The target was a cupin domain-containing protein from Oscillospiraceae.

Target sequence: MTLMCIPVGGDIGVEIHPDTDQCIRVEAGRAIVRMGACKDKLEHCHQLAAGDTVFVPCGTWHNICNVGSSPLKLSSIYVPPHHPRGTIHRTKAEAERAEH

Starting nanobody, numbered sequentially along the chain: DVQLVESGGGLVQPGGSLRLSCAASGRTSLTYIMGWFRQAPGKEREFVVAINRAGVTGDAVSLEGRFTISRDNAKNTVYLQINSLRPEDTAVYYCASRSRHSTLDVDTPGGYDYWGQGTLVTVSS

This is the structural model for those sequences.
């Protein structure tokens, strides 16, 4: 688990994680998280305050901006397991029946 | 290509402080993110802190904020301030760099393309 600090008026820059899902929680400050399928078109916008959480799926272009008046502090956790592209997932109910 | 040179390691007493430096030379695009890792004897390499060129930082929560990173972009140099040193902080400290990928996974050693030779920090009574 990593604690991140983004200065006032700063942002992490537009990024993508092809192989990693992430769960991001605001620990202090105010943020805007922007996400989209295209680098130039981050159409989904979410305002977050302390205690709020956002999930960023792998392969999603995103940015996180500090829109408050104090340093923005975030905690982040990688969401294991990673899901390689093309992985087929069966329902939990089907898996549990098979194990009986 | 990038070359990273750490300095400032040494022997310190418990409760002391130490400041490490990592000077980078070469293409500045390859040092957008710079970080510190450490490896104690018999252990795997462990993330300590990282910083990008814009001043965004990330640190390992388990280290309780005792490790502070700063950056001088004009000198292409990062610094690690280590406070309240404990014997368990004894390790070889490595500087590492990467181009811009994701600021959110800075704690992953495999994401760093360039590594220094390391500097030994020994904390002993």
């Amino acid at each position: 688990m990593t604690l991140m600090c983004i200065p006032v008026g700063g942002d992490i820059g537009v990024e993508i994680h092809p192989d990693t899902d992430q769960c991001i929680r605001v620990e202090a400050g105010r943020a805007i998280v922007r996400m989209g399928a295209c680098k130039d078109k981050l159409e989904h916008c979410h305002q977050l305050a302390a205690g709020d959480t956002v999930f960023v799926p792998c392969g999603t272009w995103h940015n996180i901006c500090n829109v408050g008046s104090s340093p923005l502090k975030l905690s982040s956790i990688y969401v294991p397991p990673h899901h390689p592209r093309g992985t087929i997932h069966r329902t939990k109910a089907e898996a549990e029946r098979a194990e009986h | 290509d990038v070359q990273l040179v750490e300095s400032g390691g040494g022997l310190v007493q418990p409760g002391g402080s130490l400041r490490l430096s990592c000077a980078a030379s070469g293409r500045t695009s390859l040092t957008y993110i710079m970080g510190w890792f450490r490896q104690a004897p018999g252990k795997e390499r462990e993330f300590v802190v990282a910083i990008n060129r814009a001043g965004v930082t990330g640190d390992a929560v388990s280290l309780e904020g005792r490790f502070t990173i700063s950056r001088d972009n004009a000198k292409n140099t990062v610094y690690l301030q280590i406070n309240s040193l404990r014997p368990e902080d004894t390790a070889v400290y490595y500087c590492a760099s990467r181009s811009r990928h994701s600021t959110l996974d800075v704690d992953t050693p495999g994401g760093y393309d360039y590594w220094g030779q390391g500097t030994l920090v020994t904390v002993s009574s």

All structures and binding effects here were model predictions, and experiments might show otherwise.

The first mutant combined p.Thr103Arg and p.Leu104Pro in the binder's CDR3. Thr103 had packed on target Met4 and hydrogen-bonded to target Glu15, while Leu104 had rested against target Met4, Ile12 and Gln22 and made a backbone hydrogen bond to target Tyr78. For binding to the target, the pair was predicted to be very harmful. No reliable pose emerged. Proline restricts the backbone and lacks an amide hydrogen, so it may have distorted the loop, although arginine could also have contributed.

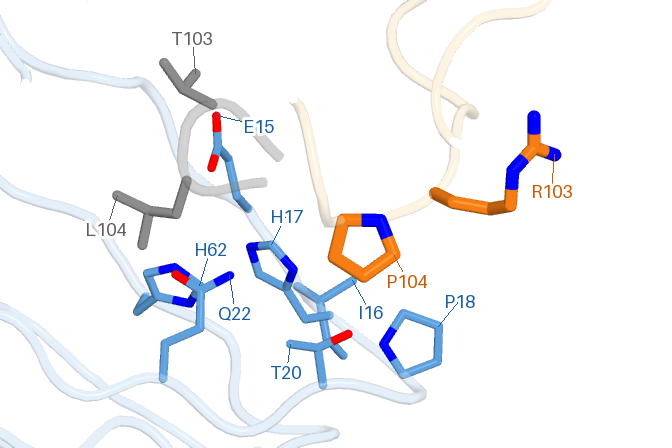
Mutations p.Thr103Arg and p.Leu104Pro overlaid on the earlier pose near target Glu15, His17 and Gln22, with old side chains gray, new ones orange and target residues blue. In every panel, a dashed line is a polar contact in that particular model; the text counts only contacts that most of the models share.

The next mutant carried p.Arg100Tyr and p.Thr103His, both in CDR3. Arg100 had only grazed target Gly13, whereas Thr103 had engaged target Met4 and Glu15. Relative to the running best, these mutations made the predicted interaction weaker. The binder could not be placed with confidence, leaving it unclear which new ring was responsible.

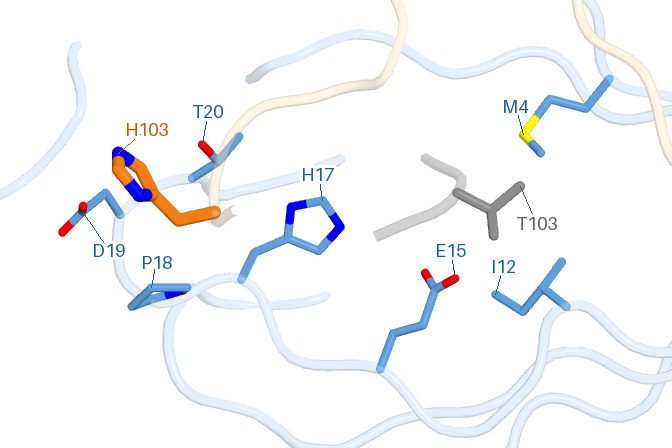
Mutation p.Thr103His overlaid on the earlier pose near target Met4, Ile12 and Glu15.

Mutations p.Ile33Thr in CDR1 and p.Gly58Asn in CDR2 followed. Ile33 had made no lasting target contact, and Gly58 had brushed target Thr2, Leu3 and Met4. Our calculations indicated that the pair strongly disfavored complex formation. The binding geometry was uncertain, but a polar amide may have been a poor neighbor for target Met4, or Ile33 may have supported the binder's own loops.

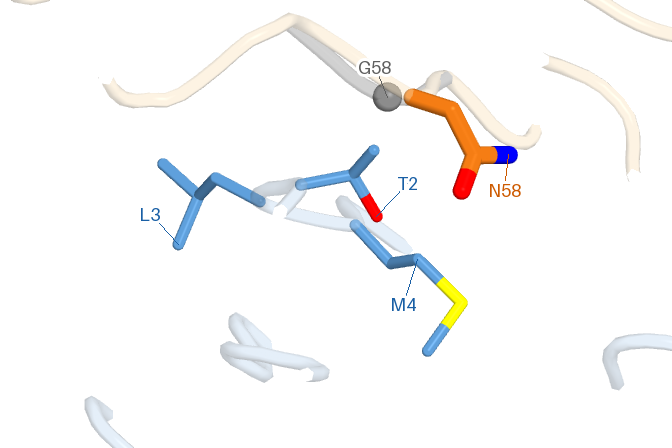
Mutation p.Gly58Asn beside target Thr2, Leu3 and Met4.

Another mutant joined p.Val56Leu in CDR2 to p.Arg100Phe. Valine had packed on target Ile6, and arginine had lain at the edge of target Gly13. The predicted outcome was a large loss of binding, with no dependable pose. Leucine is hydrophobic like valine but longer and differently branched, so shape may have mattered, as may the lost charge at binder position 100.

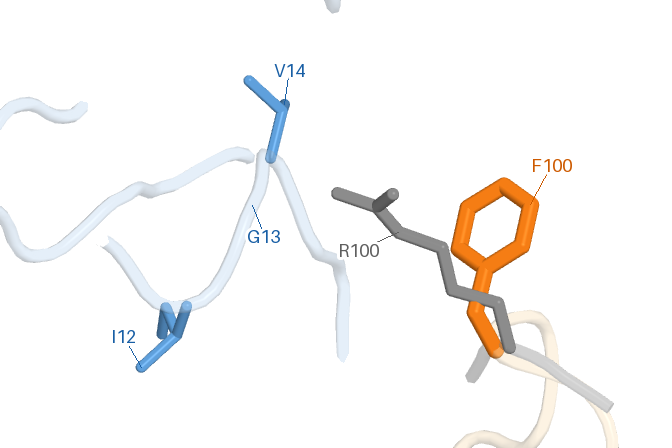
Mutation p.Arg100Phe overlaid on the earlier pose near target Ile12, Gly13 and Val14.

Mutations p.Gly58Phe, p.Asp59Ser and p.Thr103Asp were tested together. Gly58 had skimmed target Met4 and its neighbors, Asp59 had formed a backbone-to-backbone hydrogen bond with target Leu3, and Thr103 had bonded to target Glu15. For binding to the target, the combination was computed to be very harmful. No trustworthy complex was obtained. Repulsion between the new aspartate and target Glu15 was one possibility, though the three effects could not be separated.

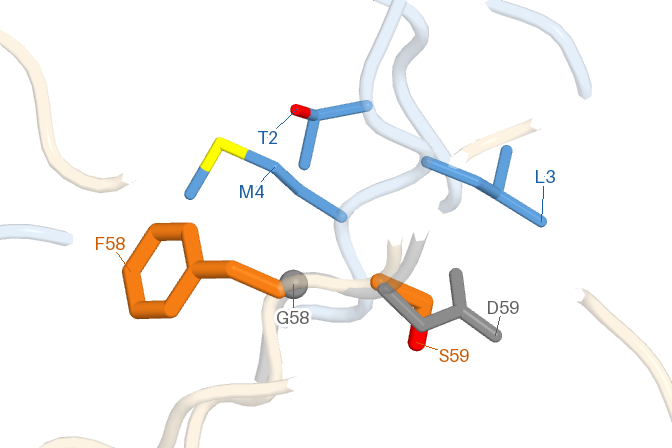
Mutations p.Gly58Phe and p.Asp59Ser overlaid on the earlier pose along target Thr2, Leu3 and Met4.

The following mutant altered CDR2 with p.Asn52Arg, p.Thr57Lys and p.Gly58Ile. Asn52 had lacked a steady target partner, Thr57 had paired its backbone with that of target Cys5, and Gly58 had lain lightly against the same strand. Relative to the running best, the modelled interaction became much weaker, and the pose was unresolved. Backbone pairing needs close alignment, which larger side chains may have disturbed.

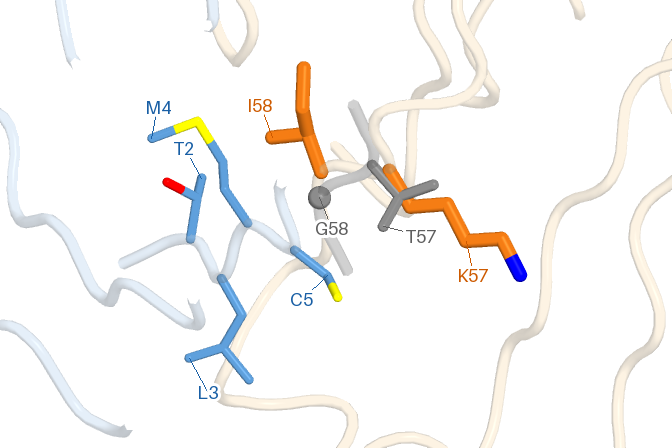
Mutations p.Thr57Lys and p.Gly58Ile along target Thr2 to Cys5.

Next came p.Gly58Pro and p.Leu104Ala. Glycine had barely reached the target's N-terminal strand, while leucine had packed on target Met4, Ile12 and Gln22. Our calculations indicated that these mutations strongly disfavored complex formation. No convincing pose was found. Proline could have bent the paired CDR2 backbone, and alanine would have supplied far less hydrophobic surface than leucine.

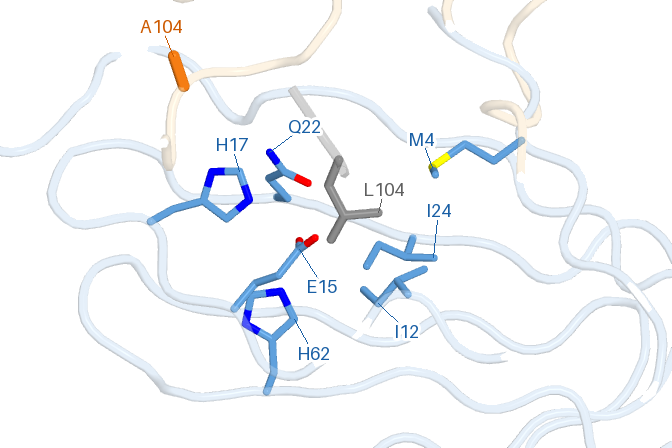
Mutation p.Leu104Ala overlaid on the earlier pose near target Met4, Ile12 and Gln22.

Mutations p.Thr57Leu and p.Thr103Tyr replaced two threonines, one paired with the backbone of target Cys5 and the other contacting target Met4 and Glu15. The expected outcome was a large loss of binding. The binder's placement was unreliable. Threonine favors extended backbones, a preference that may have helped at position 57, and tyrosine may have been too long for position 103.

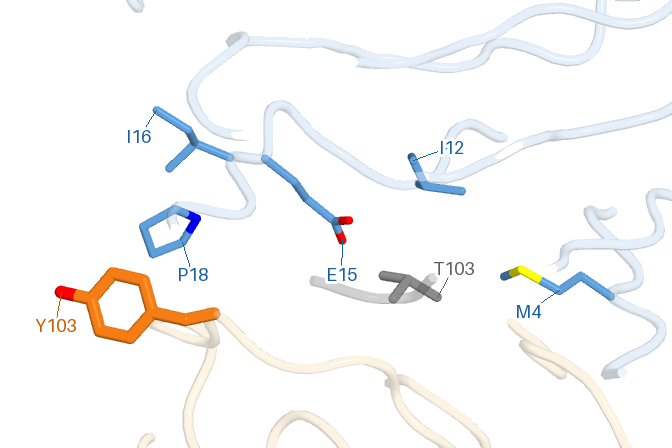
Mutation p.Thr103Tyr overlaid on the earlier pose near target Met4, Ile12 and Glu15.

Two lysines were introduced by p.Gly58Lys and p.Arg100Lys. The old residues had made only glancing contacts, glycine with target Thr2 to Met4 and arginine with target Gly13. For binding to the target, the pair was predicted to be very harmful, and no firm pose resulted. Position 100 kept its charge, which made the new charge beside target Met4 a plausible but unproven cause.

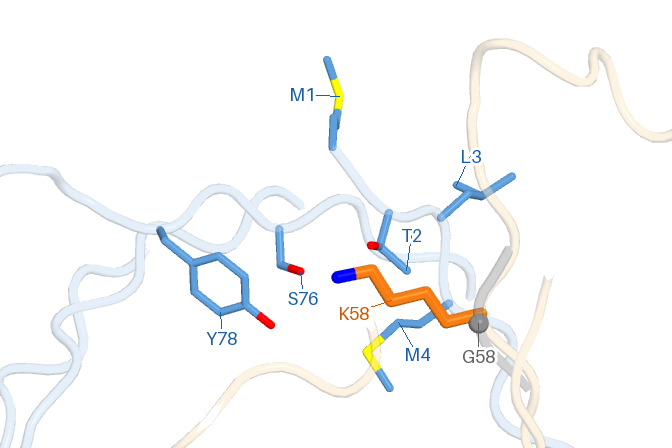
Mutation p.Gly58Lys overlaid on the earlier pose near target Thr2, Met4 and Tyr78.

A further mutant paired p.Val56Gln with p.Leu104Phe. Valine had lain against target Ile6, and leucine against target Met4, Ile12 and Gln22. Relative to the running best, the mutations made the computed interaction much weaker. New contacts could not be assigned reliably. Glutamine brought polarity to a greasy contact, and a rigid phenyl ring may have fitted less well than leucine.

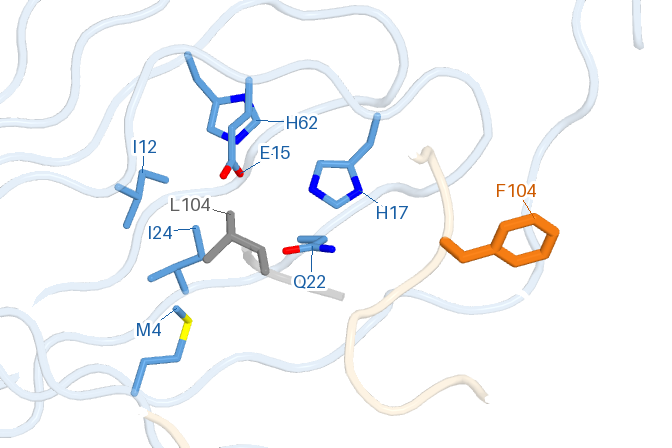
Mutation p.Leu104Phe overlaid on the earlier pose near target Met4, Ile12 and Gln22.

Mutations p.Tyr32Phe, p.Thr57Lys and p.Thr103Pro spanned all three CDRs. Tyr32 had made no persistent target contact, Thr57 had bonded to target Cys5, and Thr103 had used both backbone and side chain to hold target Glu15. Our calculations indicated that the set disfavored complex formation. The pose remained uncertain, but proline's inability to donate hydrogen bonds may have cost the link to target Glu15.

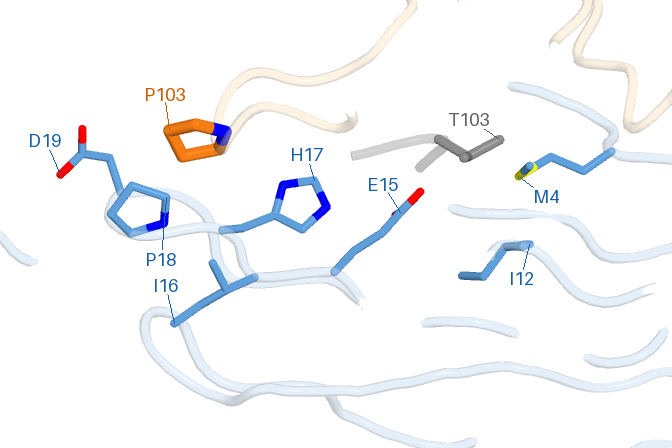
Mutation p.Thr103Pro overlaid on the earlier pose near target Met4, Glu15 and His17.

The next mutant carried p.Ser102Asp and p.Thr108Arg in CDR3. Ser102 had hydrogen-bonded to target Glu15 and His17, whereas Thr108 had no regular target partner. The predicted outcome was a gain in binding, and this mutant became the running best. The pose shifted: Asp102 and binder Thr103 now packed on target Glu15, binder Leu104 lost its backbone bond to target Tyr78, and Arg108 made no steady contact. These contacts did not explain the gain, especially with two acids adjacent. Either mutation might have acted through the loop's conformation.

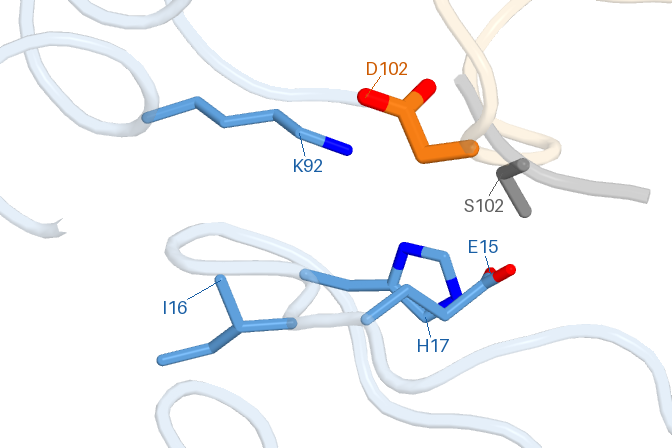
Mutation p.Ser102Asp near target Glu15, His17 and Lys92.

On this background came p.Thr57Ser, p.Thr103Leu and p.Leu104Phe. Thr57 had paired with target Cys5, Thr103 had hydrogen-bonded to target Glu15 and Tyr78, and Leu104 had come to rest on target His17. For binding to the target, the trio was predicted to be very harmful. Ser57 kept the backbone bond and Phe104 still met His17. Leu103 packed on target Ile12 and retained the backbone bond to Glu15, but the side-chain hydrogen bonds vanished, as did binder Asp102's packing on Glu15. Position 103 therefore seemed to need more than hydrophobic contact.

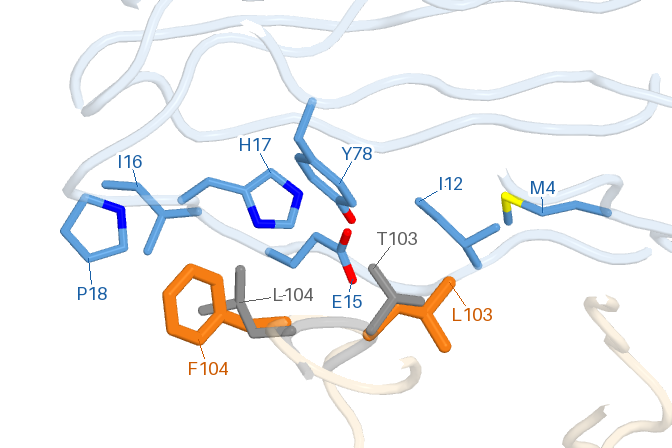
Mutations p.Thr103Leu and p.Leu104Phe near target Ile12, Glu15 and His17.

Mutations p.Asp105Tyr and p.Asp107Phe exchanged two CDR3 acids for aromatics. In the running best, Asp105 had no stable target contact and Asp107 just reached target Thr2. Relative to that design, the modelled interaction became much weaker, without a credible pose. Such sparse contacts offered no explanation, though the aspartates may have helped shape the loop.

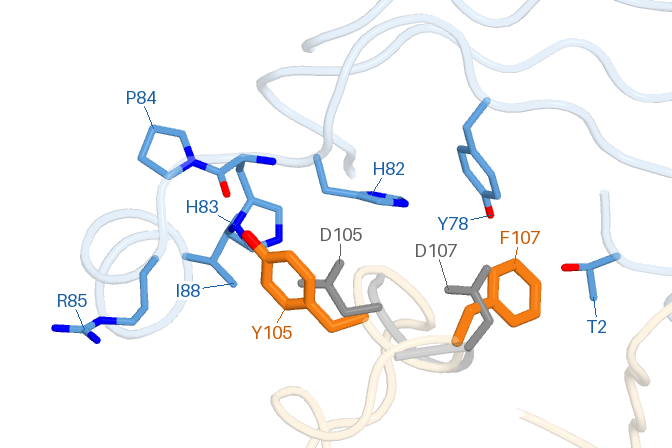
Mutations p.Asp105Tyr and p.Asp107Phe overlaid on the earlier pose near target Thr2, Tyr78 and His82.

Another mutant combined p.Val56Trp and p.Asp107Thr. Valine had packed on target Ile6, and aspartate had grazed target Thr2. Our calculations indicated that the pair strongly disfavored complex formation. No pose could be trusted. Leucine, glutamine and tryptophan at position 56 had all accompanied losses, suggesting a preference for compact valine, although none was tested alone.

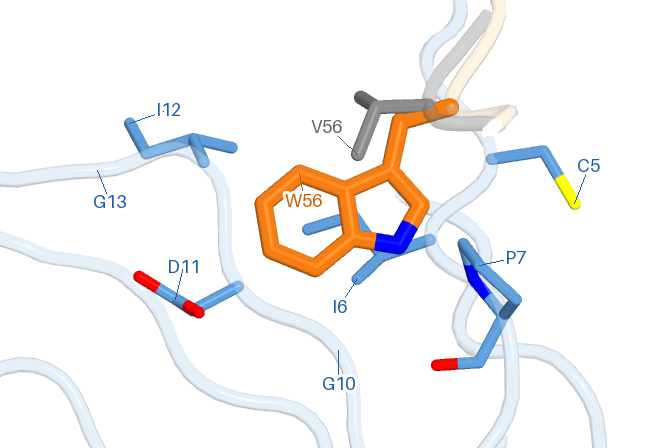
Mutation p.Val56Trp overlaid on the earlier pose near target Ile6, Pro7 and Ile12.

Mutations p.Gly58His and p.Thr103His followed. Gly58 had skimmed target Thr2 to Met4, and Thr103 had bonded to target Glu15 and Tyr78. The predicted outcome was a large gain in binding, making this mutant the running best. Both histidines packed on target Met4. His103 also packed on target Ile12, hydrogen-bonded to its backbone and kept the backbone bond to Glu15. Binder Phe47 gained contact with target Thr2, and binder Val56 with target Met4 and Ile12, while binder Val61 left target Leu3 and binder Leu104 left target His17.

Imidazole can both cover nonpolar surface and form hydrogen bonds, which probably suited this mixed patch. Neither mutation could be credited alone, and the earlier loss with His103 alongside Tyr100 suggested that context mattered.

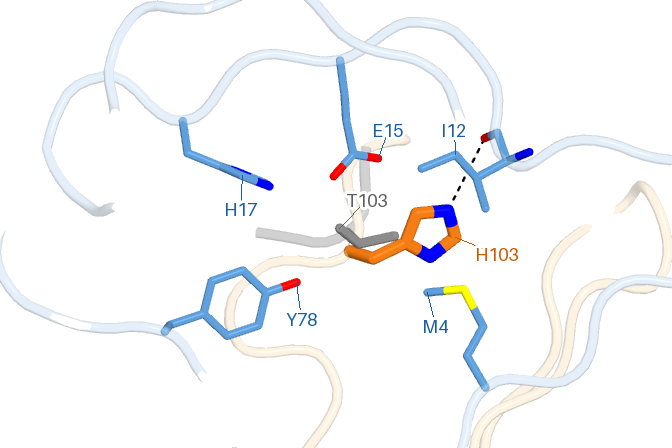
Mutation p.Thr103His near target Met4, Ile12 and Glu15.

The next mutant added p.Tyr32His in CDR1, p.Ala54Asp in CDR2 and p.Gly111Ser in CDR3. Ala54 had lightly touched target Pro7, and the other two residues had made no consistent target contact. For binding to the target, the combination was computed to be beneficial, and all three mutations were carried forward. Asp54 still only grazed Pro7, His32 and Ser111 gained no partners, and binder Val56 lost its packing on target Ile12. The contacts left the improvement unexplained.

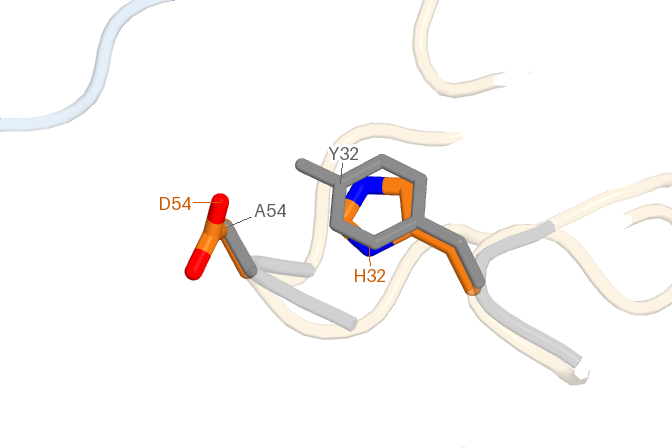
Mutations p.Tyr32His and p.Ala54Asp, with no target residue close enough to be drawn.

Mutations p.Asp102Leu and p.His103Arg were then examined. Asp102 had packed on target Glu15, while His103 had packed on target Met4, Ile12 and Glu15 and bonded to the latter two. Relative to the running best, the pair made the predicted interaction much weaker. Leu102 merely brushed target Ile16 and His17. Arg103 formed a salt bridge with Glu15 and still touched Ile12, but lost the Met4 contact and both hydrogen bonds. The salt bridge apparently could not compensate for what the two positions gave up.

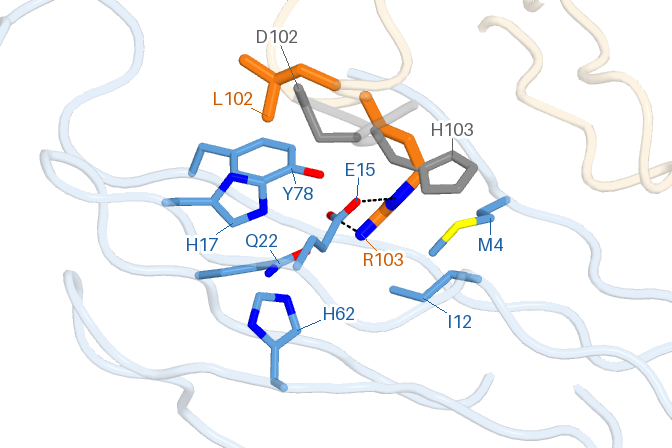
Mutations p.Asp102Leu and p.His103Arg near target Ile12, Glu15 and His17.

A further mutant carried p.His58Asp and p.Arg108Ser. His58 had packed on target Met4, and Arg108 had lacked a steady target contact. Our calculations indicated that the pair strongly disfavored complex formation. Asp58 still touched Met4 and Ser108 found no partner, but binder Val61 lost its backbone bond to target Met1, and binder His103 lost both packing and hydrogen bonding with target Ile12. A carboxylate against methionine may have unsettled the interface, or Arg108 may have been supporting CDR3.

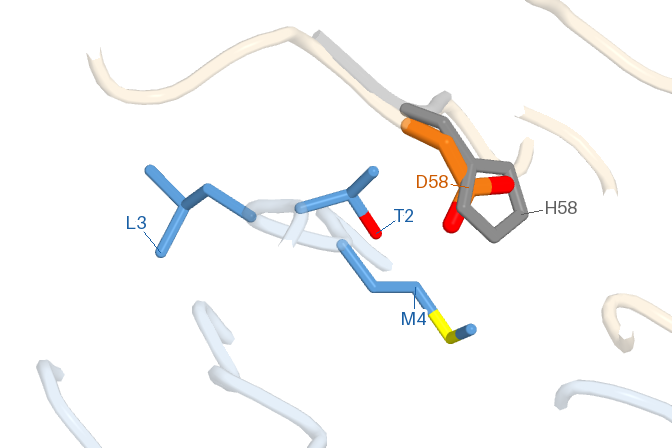
Mutation p.His58Asp beside target Thr2, Leu3 and Met4.

The best design overall carried p.Tyr32His, p.Ala54Asp, p.Gly58His, p.Ser102Asp, p.Thr103His, p.Thr108Arg and p.Gly111Ser. It was predicted to bind far better than the starting nanobody, through a confidently modelled interface.

Final sequence: DVQLVESGGGLVQPGGSLRLSCAASGRTSLTHIMGWFRQAPGKEREFVVAINRDGVTHDAVSLEGRFTISRDNAKNTVYLQINSLRPEDTAVYYCASRSRHDHLDVDRPGSYDYWGQGTLVTVSS

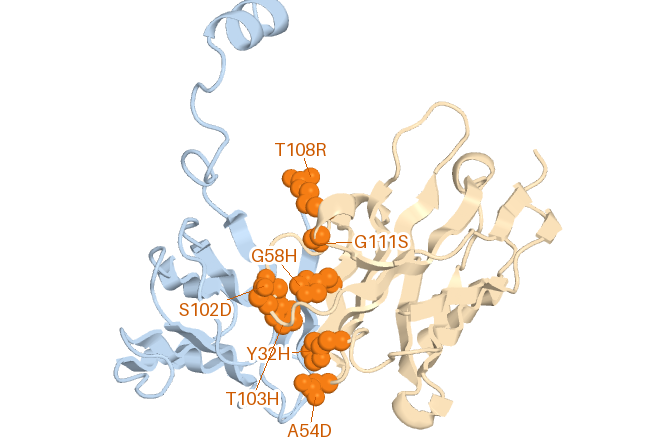
The final complex, with the target pale blue, the binder pale orange and side chains that differ from the start as orange spheres.

The predictions favored a binder that ran alongside the target's N-terminal strand, with the backbones of binder Thr57, Asp59 and Val61 bonded to target Cys5, Leu3 and Met1. Target Met4 was the center of packing, covered by compact Val56, which also met target Ile6, and by the rings of His58 and His103. Position 103 did best with a side chain that could both pack on target Ile12 and hydrogen-bond to its backbone, while its own backbone held target Glu15. Around this core, binder Asp102 lay against Glu15, Leu104 against target Tyr78, and Phe47, Val61 and Asp107 against target Thr2.

Because every mutant combined several mutations, the cautions were tentative. The predictions argued against proline in the contacting loops, larger residues at binder position 56, charge at 58, a purely hydrophobic or charged side chain at 103, and replacing Thr57, Arg100, Leu104 or Asp107. Histidines at 58 and 103 were favored together, in a design that kept Asp102 and Arg108.